# Varying a nanobody against ribosomal protein bS16

The site on small ribosomal subunit protein bS16 from Lachnospira eligens posed a mixed chemical problem. Nonpolar side chains from helices and strands lay alongside helical lysines and a loop bearing an aspartate, so a binder had to cover greasy surface while accommodating both signs of charge.

Target sequence: MAVKIRLKRLGEKKNPFYRIIVADSRSPRNGRFIDEIGTYDPNYDPCKLNIDAEAAKKWLSNGAQPTEVVGKLFKMAGIEK

Starting nanobody: EVQLVESGGGVVQPGGSLRLSCAASGFDIEYTDSYWYRQAAGIERELIASIGIVGGIKYVDSVKGRFTISRDNSENTMYLQMNSLRAEDTGLYYCASSTFVIGSSGLEAVMYWGQGTLVTVSS

Folding the sequences together gives this model.
């Protein structure tokens, strides 16, 4: 199963807002996703980050692969496999 | 223990340059959003530059083109290169980093602050 955890961009052109989603790696970027586990809003200082840590750990334990950026957000949040 | 220690402040003439350093210990600065603030006498502390994991680098208009924020992850240190300094840049400069902890209601933001380094721009 080729499952990734990635950011999905929302919001206005100058004010991006991100959802942290779980998707099949073969799905189109704007297509259907399996789960949403959080949000990241970089427009604030400090930034606003919300992650369902239990859901994230469960997907990681099931072999889901975070993108590099999601991996950094997980480390910032103290979430490990 | 978590610490941020600023250095590099001093007295310079208008048009001069300074490089501030912010050494982090107890955490990896790479996995934080980090900030420079300044505070002039009688004024509230003002955010002037930020460098983040995803959001990139931002500056307030008053320092854009003159100040440069950067990080050296191998030294666990953030920098602020200040060029073309003006009298209105005089103040106490603080670095800060934000991270998160898992609390009962989800992630809770935590902000760490340094003690500040003084910059005086005078003729």
């Amino acid at each position: 199963m080729a499952v990734k955890i990635r950011l999905k961009r929302l919001g206005e052109k100058k004010n991006p807002f991100y959802r942290i989603i779980v998707a099949d790696s073969r799905s189109p970027r704007n297509g259907r996703f399996i789960d949403e586990i959080g949000t990241y809003d970089p427009n604030y200082d400090p930034c606003k980050l919300n992650i369902d840590a239990e859901a994230a750990k469960k997907w990681l334990s099931n072999g889901a692969q975070p993108t590099e950026v999601v991996g950094k957000l997980f480390k910032m949040a103290g979430i490990e496999k | 223990e978590v610490q941020l220690v600023e250095s590099g402040g001093g007295v310079v003439q208008p048009g001069g340059s300074l490089r501030l350093s912010c050494a982090a210990s107890g955490f990896d600065i790479e996995y934080t959003d980090s900030y420079w603030y300044r505070q002039a006498a009688g004024i509230e502390r003002e955010l002037i530059a930020s460098i983040g994991i995803v959001g990139g680098i931002k500056y307030v208009d008053s320092v854009k083109g003159r100040f440069t924020i950067s990080r050296d992850n191998s030294e666990n240190t953030m920098y602020l290169q200040m060029n073309s300094l003006r009298a209105e840049d005089t103040g106490l400069y603080y670095c800060a980093s934000s991270t998160f902890v898992i609390g009962s209601s989800g992630l809770e933001a935590v902000m760490y602050w340094g003690q500040g380094t003084l910059v005086t721009v005078s003729s």

Numbering runs sequentially along each chain and follows no antibody scheme. All structures and outcomes here were computed by a prediction model, not measured. Each step made one substitution in the working design, meaning the best variant up to that point.

## Step 1: D33I

Put simply, D33I was predicted to make the nanobody stick far less tightly. Asp33, in CDR1, had rested against target Cys47, and with isoleucine the model found no reliable binding pose. A small polar group may suit this spot better than a branched hydrocarbon. The starting sequence remained the working design.

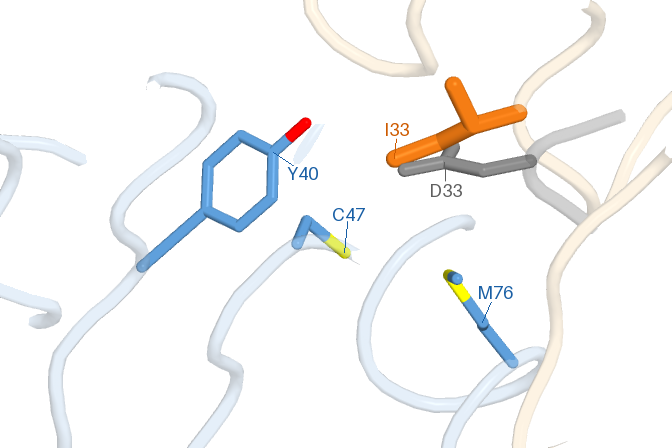
D33I near target Tyr40, Cys47 and Met76, with the old side chain gray, the new one orange and target residues blue. Each close-up shows one of several predicted models, with close polar atoms joined by dashes; the description keeps to bonds found in a majority of the models.

## Step 2: S50N

Variant S50N showed essentially no change in predicted affinity. Ser50, in CDR2, had only grazed target Asp45, and asparagine grazed target Pro42 instead. Binder Tyr37 gained a hydrogen bond to target Asp45, while binder Lys58 lost its bond to the Pro42 backbone. These changes may have offset each other, and serine stayed.

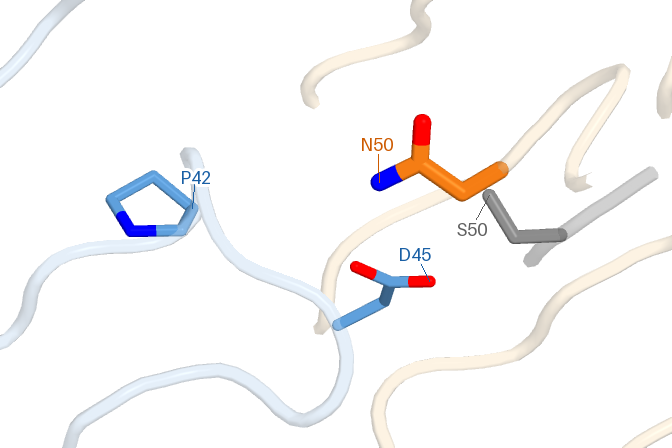
S50N beside target Pro42 and Asp45.

## Step 3: Y35L

Per the model, binding moved sharply downward after Y35L. Tyr35, in CDR1, had lain against Asp45 in the target's loop, whereas the leucine variant could not be placed with confidence. Leucine is shorter and forked, so it may have lacked the reach or shape to meet that loop. It was set aside.

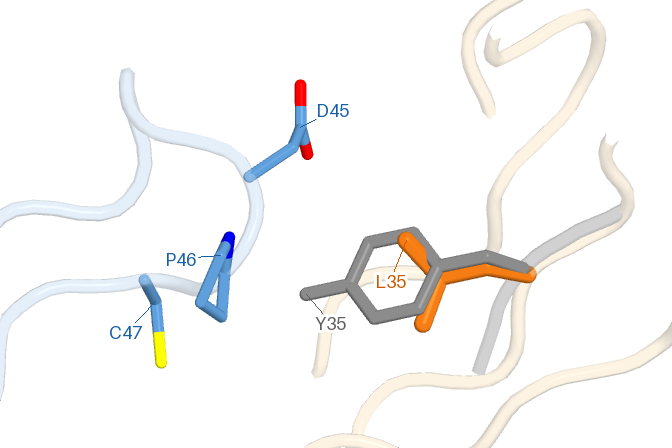
Y35L laid onto the earlier design's pose, with target Asp45, Pro46 and Cys47.

## Step 4: F100A

The predicted affinity of F100A marked a steep decline from the working design. Phe100, in CDR3, had nestled against target Cys47, Leu49 and Met76. Cutting it back to a methyl group left no dependable pose, probably because the ring was needed to cover this nonpolar patch. Phenylalanine was retained.

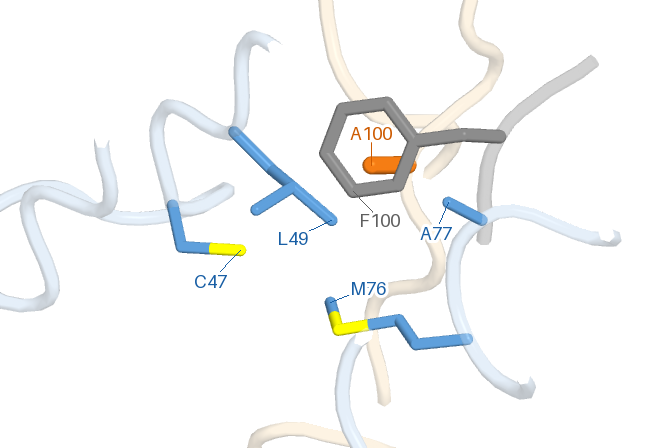
F100A with target Cys47, Leu49, Met76 and Ala77.

## Step 5: L107E

Once L107E was made, the modelled interaction was undermined. Leu107, in CDR3, had contacted target Leu49, Asn50, Ile51 and Ala77, and the glutamate variant's placement was uncertain. A carboxylate gives up water at a cost that this mostly nonpolar surface was unlikely to repay. Leucine stayed.

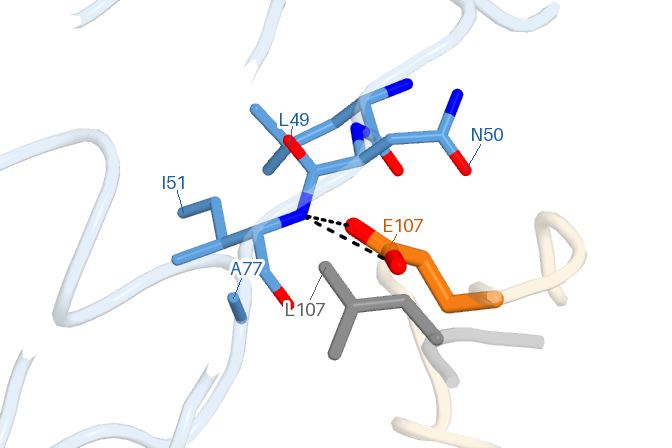
L107E with target Leu49, Asn50, Ile51 and Ala77.

## Step 6: V54L

V54L was predicted to make the nanobody stick far more tightly. Val54, in CDR2, had touched target Tyr18, Tyr40, Val69 and Leu73, and leucine kept all but Leu73. With no new partner, the contacts alone did not explain the gain, although leucine's extra carbon may have filled the space more snugly. V54L entered the working design.

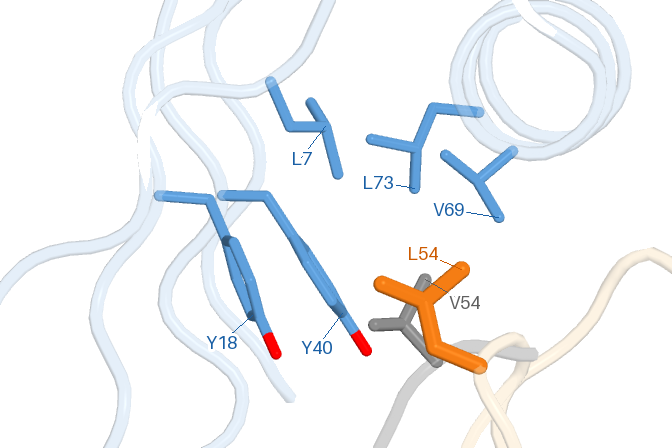
V54L among target Leu7, Tyr18, Tyr40, Val69 and Leu73.

## Step 7: L54Y

Variant L54Y showed a large loss in predicted affinity. Binder Leu54 had fitted against target Tyr18, Tyr40 and Val69, but tyrosine yielded no trustworthy pose. Its rigid ring and polar hydroxyl plausibly suited this hydrophobic recess poorly, and the working design kept leucine.

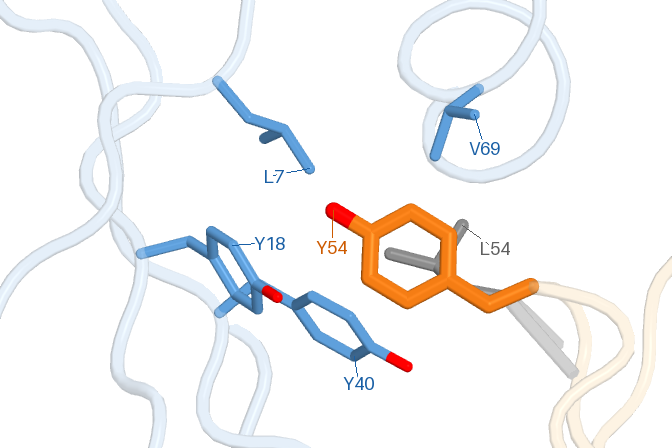
L54Y among target Leu7, Tyr18, Tyr40 and Val69.

## Step 8: F100Y

Per the model, binding moved neither clearly up nor down after F100Y. Binder Phe100 had contacted target Cys47, Leu49 and Met76, with a backbone-to-backbone hydrogen bond to Met76. Tyrosine still leaned on Leu49 and Met76 and hydrogen-bonded to the Cys47 and Leu49 backbones, while binder Tyr35 lost contact with target Asp45. The new bonds may only have repaid the cost of taking a hydroxyl out of water. Phenylalanine stayed.

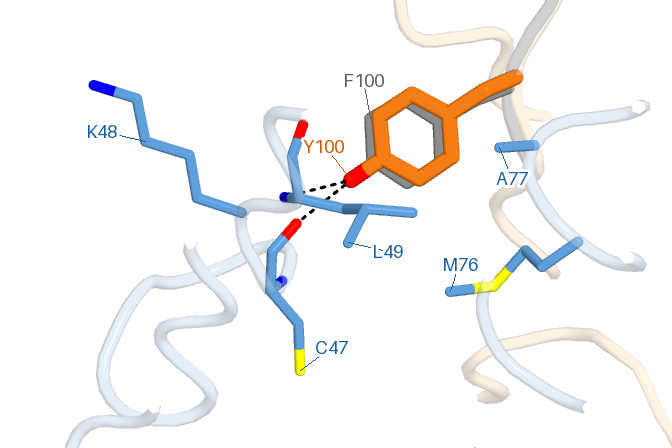
F100Y with target Cys47, Lys48, Leu49, Met76 and Ala77.

## Step 9: D33F

For D33F, computed affinity fell far below that of the working design. There, binder Asp33 had touched target Cys47 and hydrogen-bonded to target Tyr40. Phenylalanine could not make that bond and gave no credible pose. Together with D33I, this suggested that larger nonpolar groups were unwelcome here, and aspartate was kept.

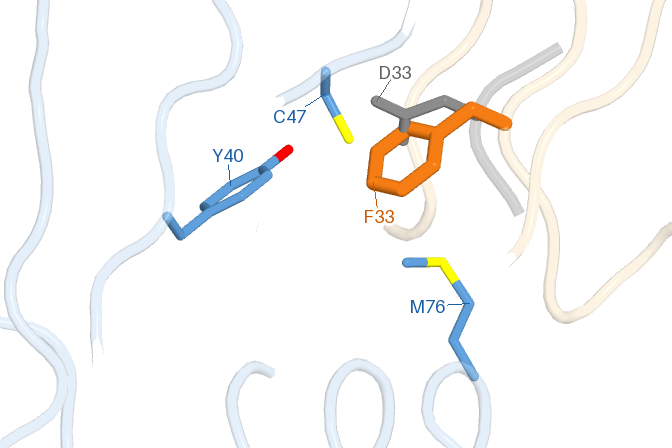
D33F near target Tyr40, Cys47 and Met76.

## Step 10: L54W

Once L54W was made, the predicted interaction was severely weakened. Binder Leu54 had sat against target Tyr18, Tyr40 and Val69, but the model could not settle the tryptophan variant on the target. As with tyrosine, the likely difficulty was a broad ring in a space suited to a smaller side chain. It was dropped.

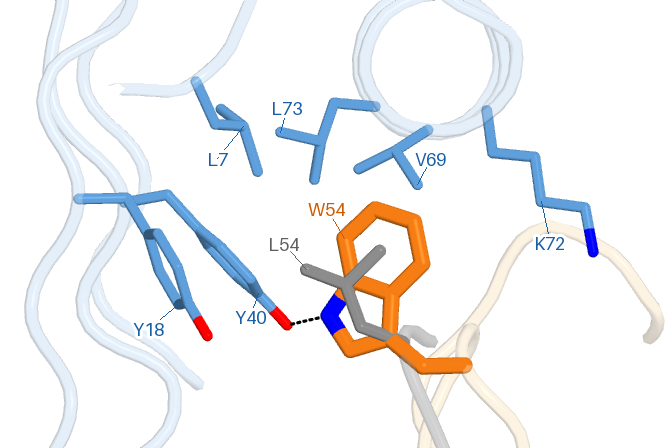
L54W among target Leu7, Tyr18, Tyr40, Val69, Lys72 and Leu73.

## Step 11: Y31D

In short, Y31D was predicted to loosen binding greatly. Tyr31, in CDR1, had lain against the target's helical Lys72 and Lys75, and aspartate left the pose in doubt. An acid might seem a natural partner for them, but lysine also has a long hydrocarbon stem, which a ring probably covered better. Tyrosine remained.

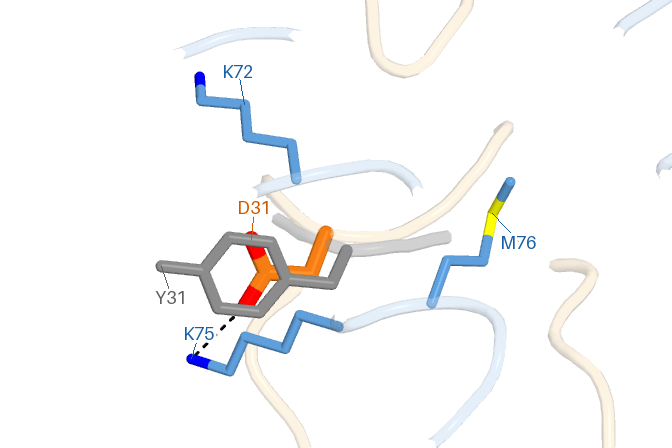
Y31D beside target Lys72, Lys75 and Met76.

## Step 12: I53W

Variant I53W suffered a large loss in computed affinity. Ile53, in CDR2, had been tucked among target Tyr40, Lys72, Leu73 and Met76. No convincing pose emerged with tryptophan, whose indole may have been too bulky for this space between strand and helix. The working design was unchanged.

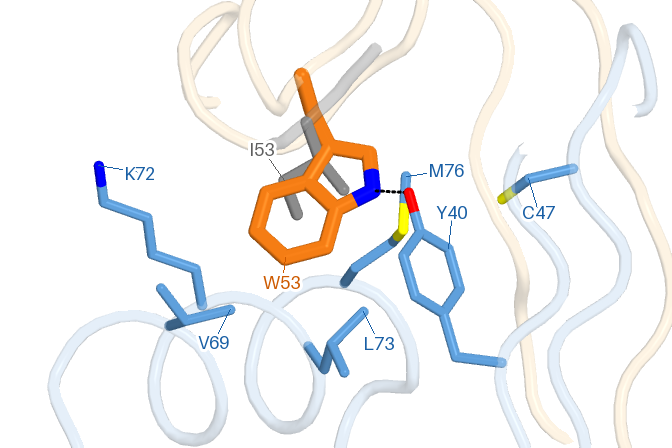
I53W among target Tyr40, Cys47, Val69, Lys72, Leu73 and Met76.

## Step 13: L54I

According to the model, binding moved downward after L54I. Both isomers touched target Tyr18, Tyr40 and Val69, so their partners did not account for the difference. Isoleucine, like the original valine, branches next to the backbone, and leucine's more distant fork may have fitted better. Leucine was retained.

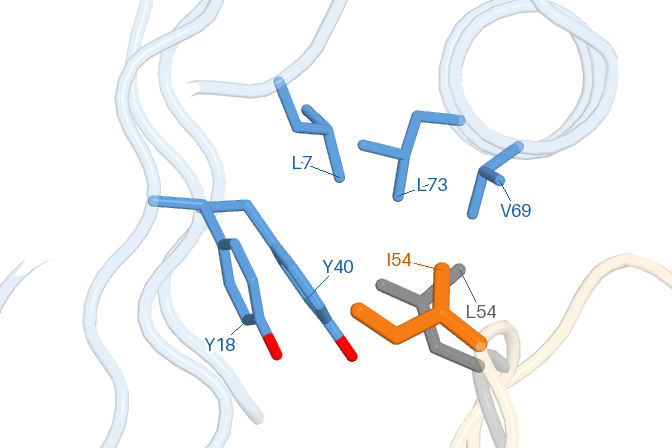
L54I among target Leu7, Tyr18, Tyr40, Val69 and Leu73.

## Step 14: L54P

The predicted affinity of L54P was a steep decline from the working design. Leucine's fit against target Tyr18, Tyr40 and Val69 gave way to an uncertain pose. Proline has less reach and constrains the backbone, so it may have both emptied the recess and distorted CDR2. It was not carried forward.

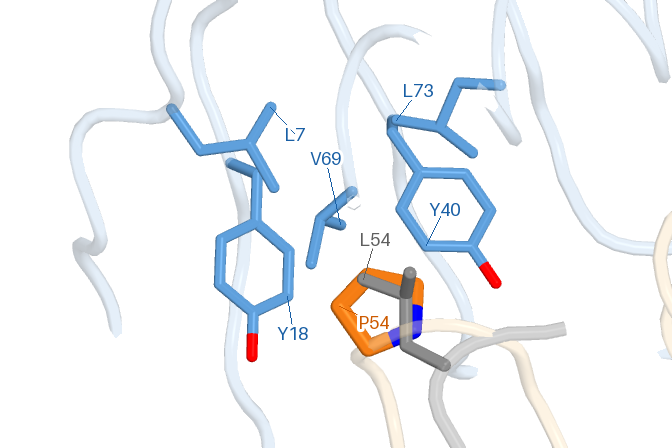
L54P among target Leu7, Tyr18, Tyr40, Val69 and Leu73.

## Step 15: I53V

Once I53V was made, the modelled interaction was strengthened. Binder Ile53 had contacted target Tyr40, Lys72, Leu73 and Met76, whereas valine kept only Met76, and neighbouring binder Leu54 gained contact with Lys72. Removing a carbon may have let CDR2 settle more comfortably, consistent with the poor showing of tryptophan. I53V joined V54L in the working design.

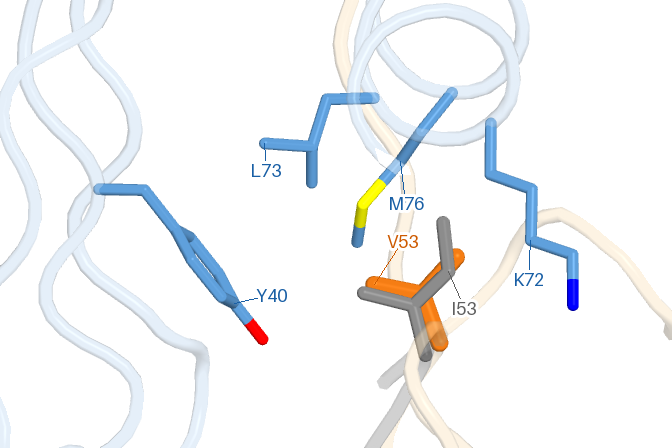
I53V among target Tyr40, Lys72, Leu73 and Met76.

## Step 16: Y31L

Put simply, Y31L was predicted to make the nanobody hold less tightly. Tyrosine had spanned target Lys72 and Lys75, but leucine reached only Lys75. Binder Leu54 also lost Lys72, and binder Lys58 and Phe100 lost hydrogen bonds to the backbones of target Pro42 and Met76, respectively.

In exchange, binder Glu30 formed a salt bridge with target Lys72, and binder Asp33 and Tyr37 hydrogen-bonded to target Tyr40 and Asp45. These polar gains apparently fell short, and tyrosine stayed.

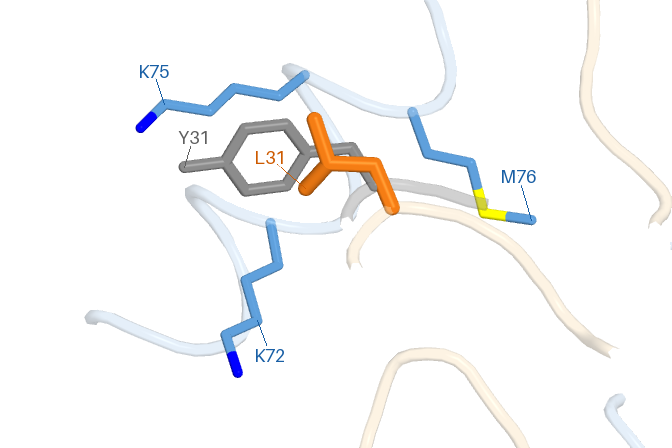
Y31L beside target Lys72, Lys75 and Met76.

## Step 17: L54Y

Variant L54Y, now made alongside binder Val53, again showed a large loss in predicted affinity. Leucine had contacted target Tyr40, Val69, Lys72 and Leu73, while tyrosine met target Tyr18, Tyr40 and Pro42, suggesting that the ring could not sit against the helix.

Binder Glu30 gained packing and a salt bridge with target Lys72 but approached the like charge of target Glu68. Binder Asp33 and Leu107 lost touch with target Met76 and Asn50, respectively. Leucine was kept.

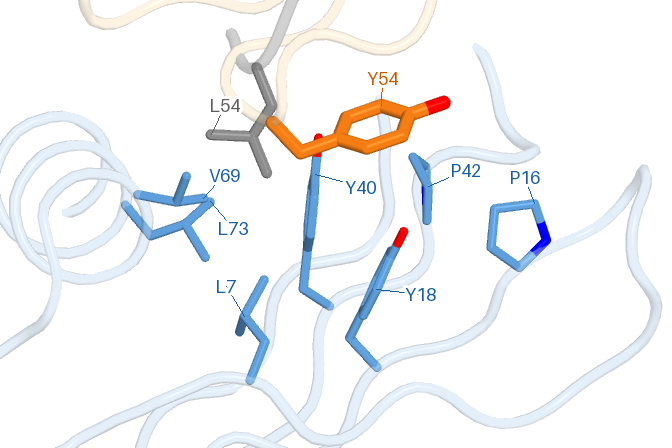
L54Y among target Leu7, Pro16, Tyr18, Tyr40, Pro42, Val69 and Leu73.

## Step 18: Y35M

Per the model, binding moved upward after Y35M. Tyrosine had rested on target Asp45, and methionine reached target Pro46 as well. Binder Ser50 gained a hydrogen bond to Asp45, binder Lys58 pressed against the same residue, and binder Ser98 met Pro46. A flexible, unbranched chain may have followed this loop more closely than tyrosine or leucine could. Y35M was carried forward.

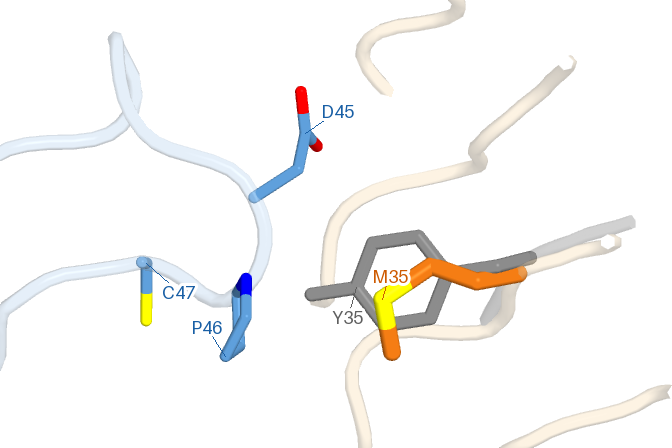
Y35M beside target Asp45, Pro46 and Cys47.

## Step 19: L107V

With L107V, computed affinity declined from the working design. Leucine had lain against target Leu49, Asn50, Ile51 and Ala77, which valine only brushed, and binder Lys58 lost its packing against target Asp45. Nonpolar character was apparently insufficient without the length to reach the strand. Leucine stayed.

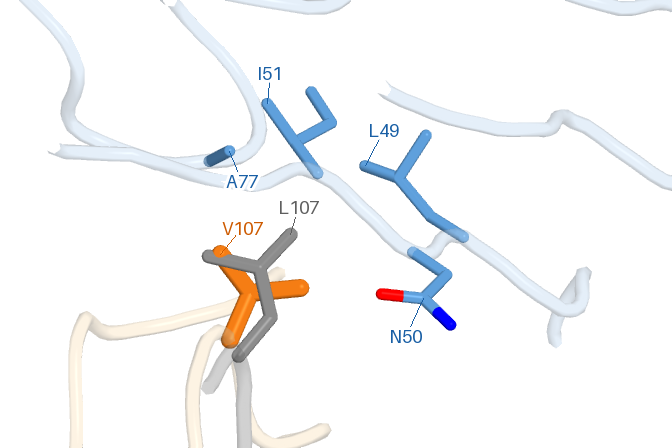
L107V with target Leu49, Asn50, Ile51 and Ala77.

## The final design: Y35M, I53V and V54L

The highest-ranked design combined Y35M, I53V and V54L. It had a confidently modelled interface and was predicted to bind far better than the start.

Final sequence: EVQLVESGGGVVQPGGSLRLSCAASGFDIEYTDSMWYRQAAGIERELIASIGVLGGIKYVDSVKGRFTISRDNSENTMYLQMNSLRAEDTGLYYCASSTFVIGSSGLEAVMYWGQGTLVTVSS

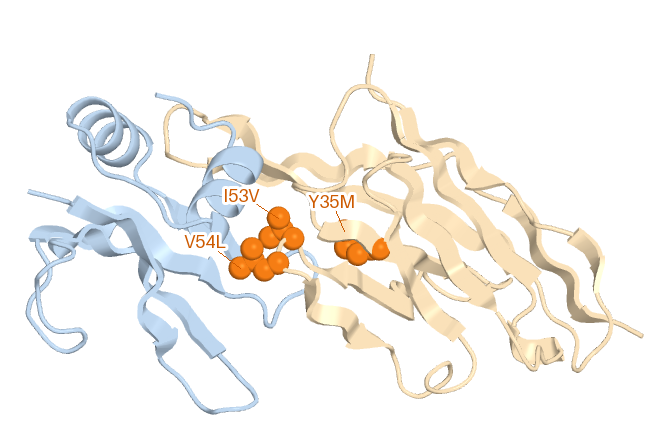
The whole final complex, with the target pale blue, the binder pale orange and the side chains that differ from the start as orange spheres.

## What the predictions favored

Against the target's helix and nearby Tyr40, the predictions favored aliphatic CDR2 side chains of closely matched size. Leucine outranked shorter, beta-branched and aromatic alternatives at binder position 54, while the smaller valine did best at 53. In CDR3, they favored an aromatic ring at 100, either phenylalanine or tyrosine, over target Leu49 and Met76, and a nonpolar side chain with leucine's reach at 107.

In CDR1, the preferred residues were tyrosine at 31 across the target's lysines, aspartate at 33 beside target Cys47, and flexible methionine at 35 against target Asp45 and Pro46. In the final model, that target aspartate also received a hydrogen bond from binder Ser50 and a salt bridge from binder Lys58.

The predictions argued against bulky rings at binder positions 53 and 54, proline at 54, large hydrophobes at 33, leucine at 31 or 35, acids at 31 or 107, and shortening at 100 or 107. Across the series, side-chain shape and fit appeared to matter more than added bulk or extra hydrogen bonds.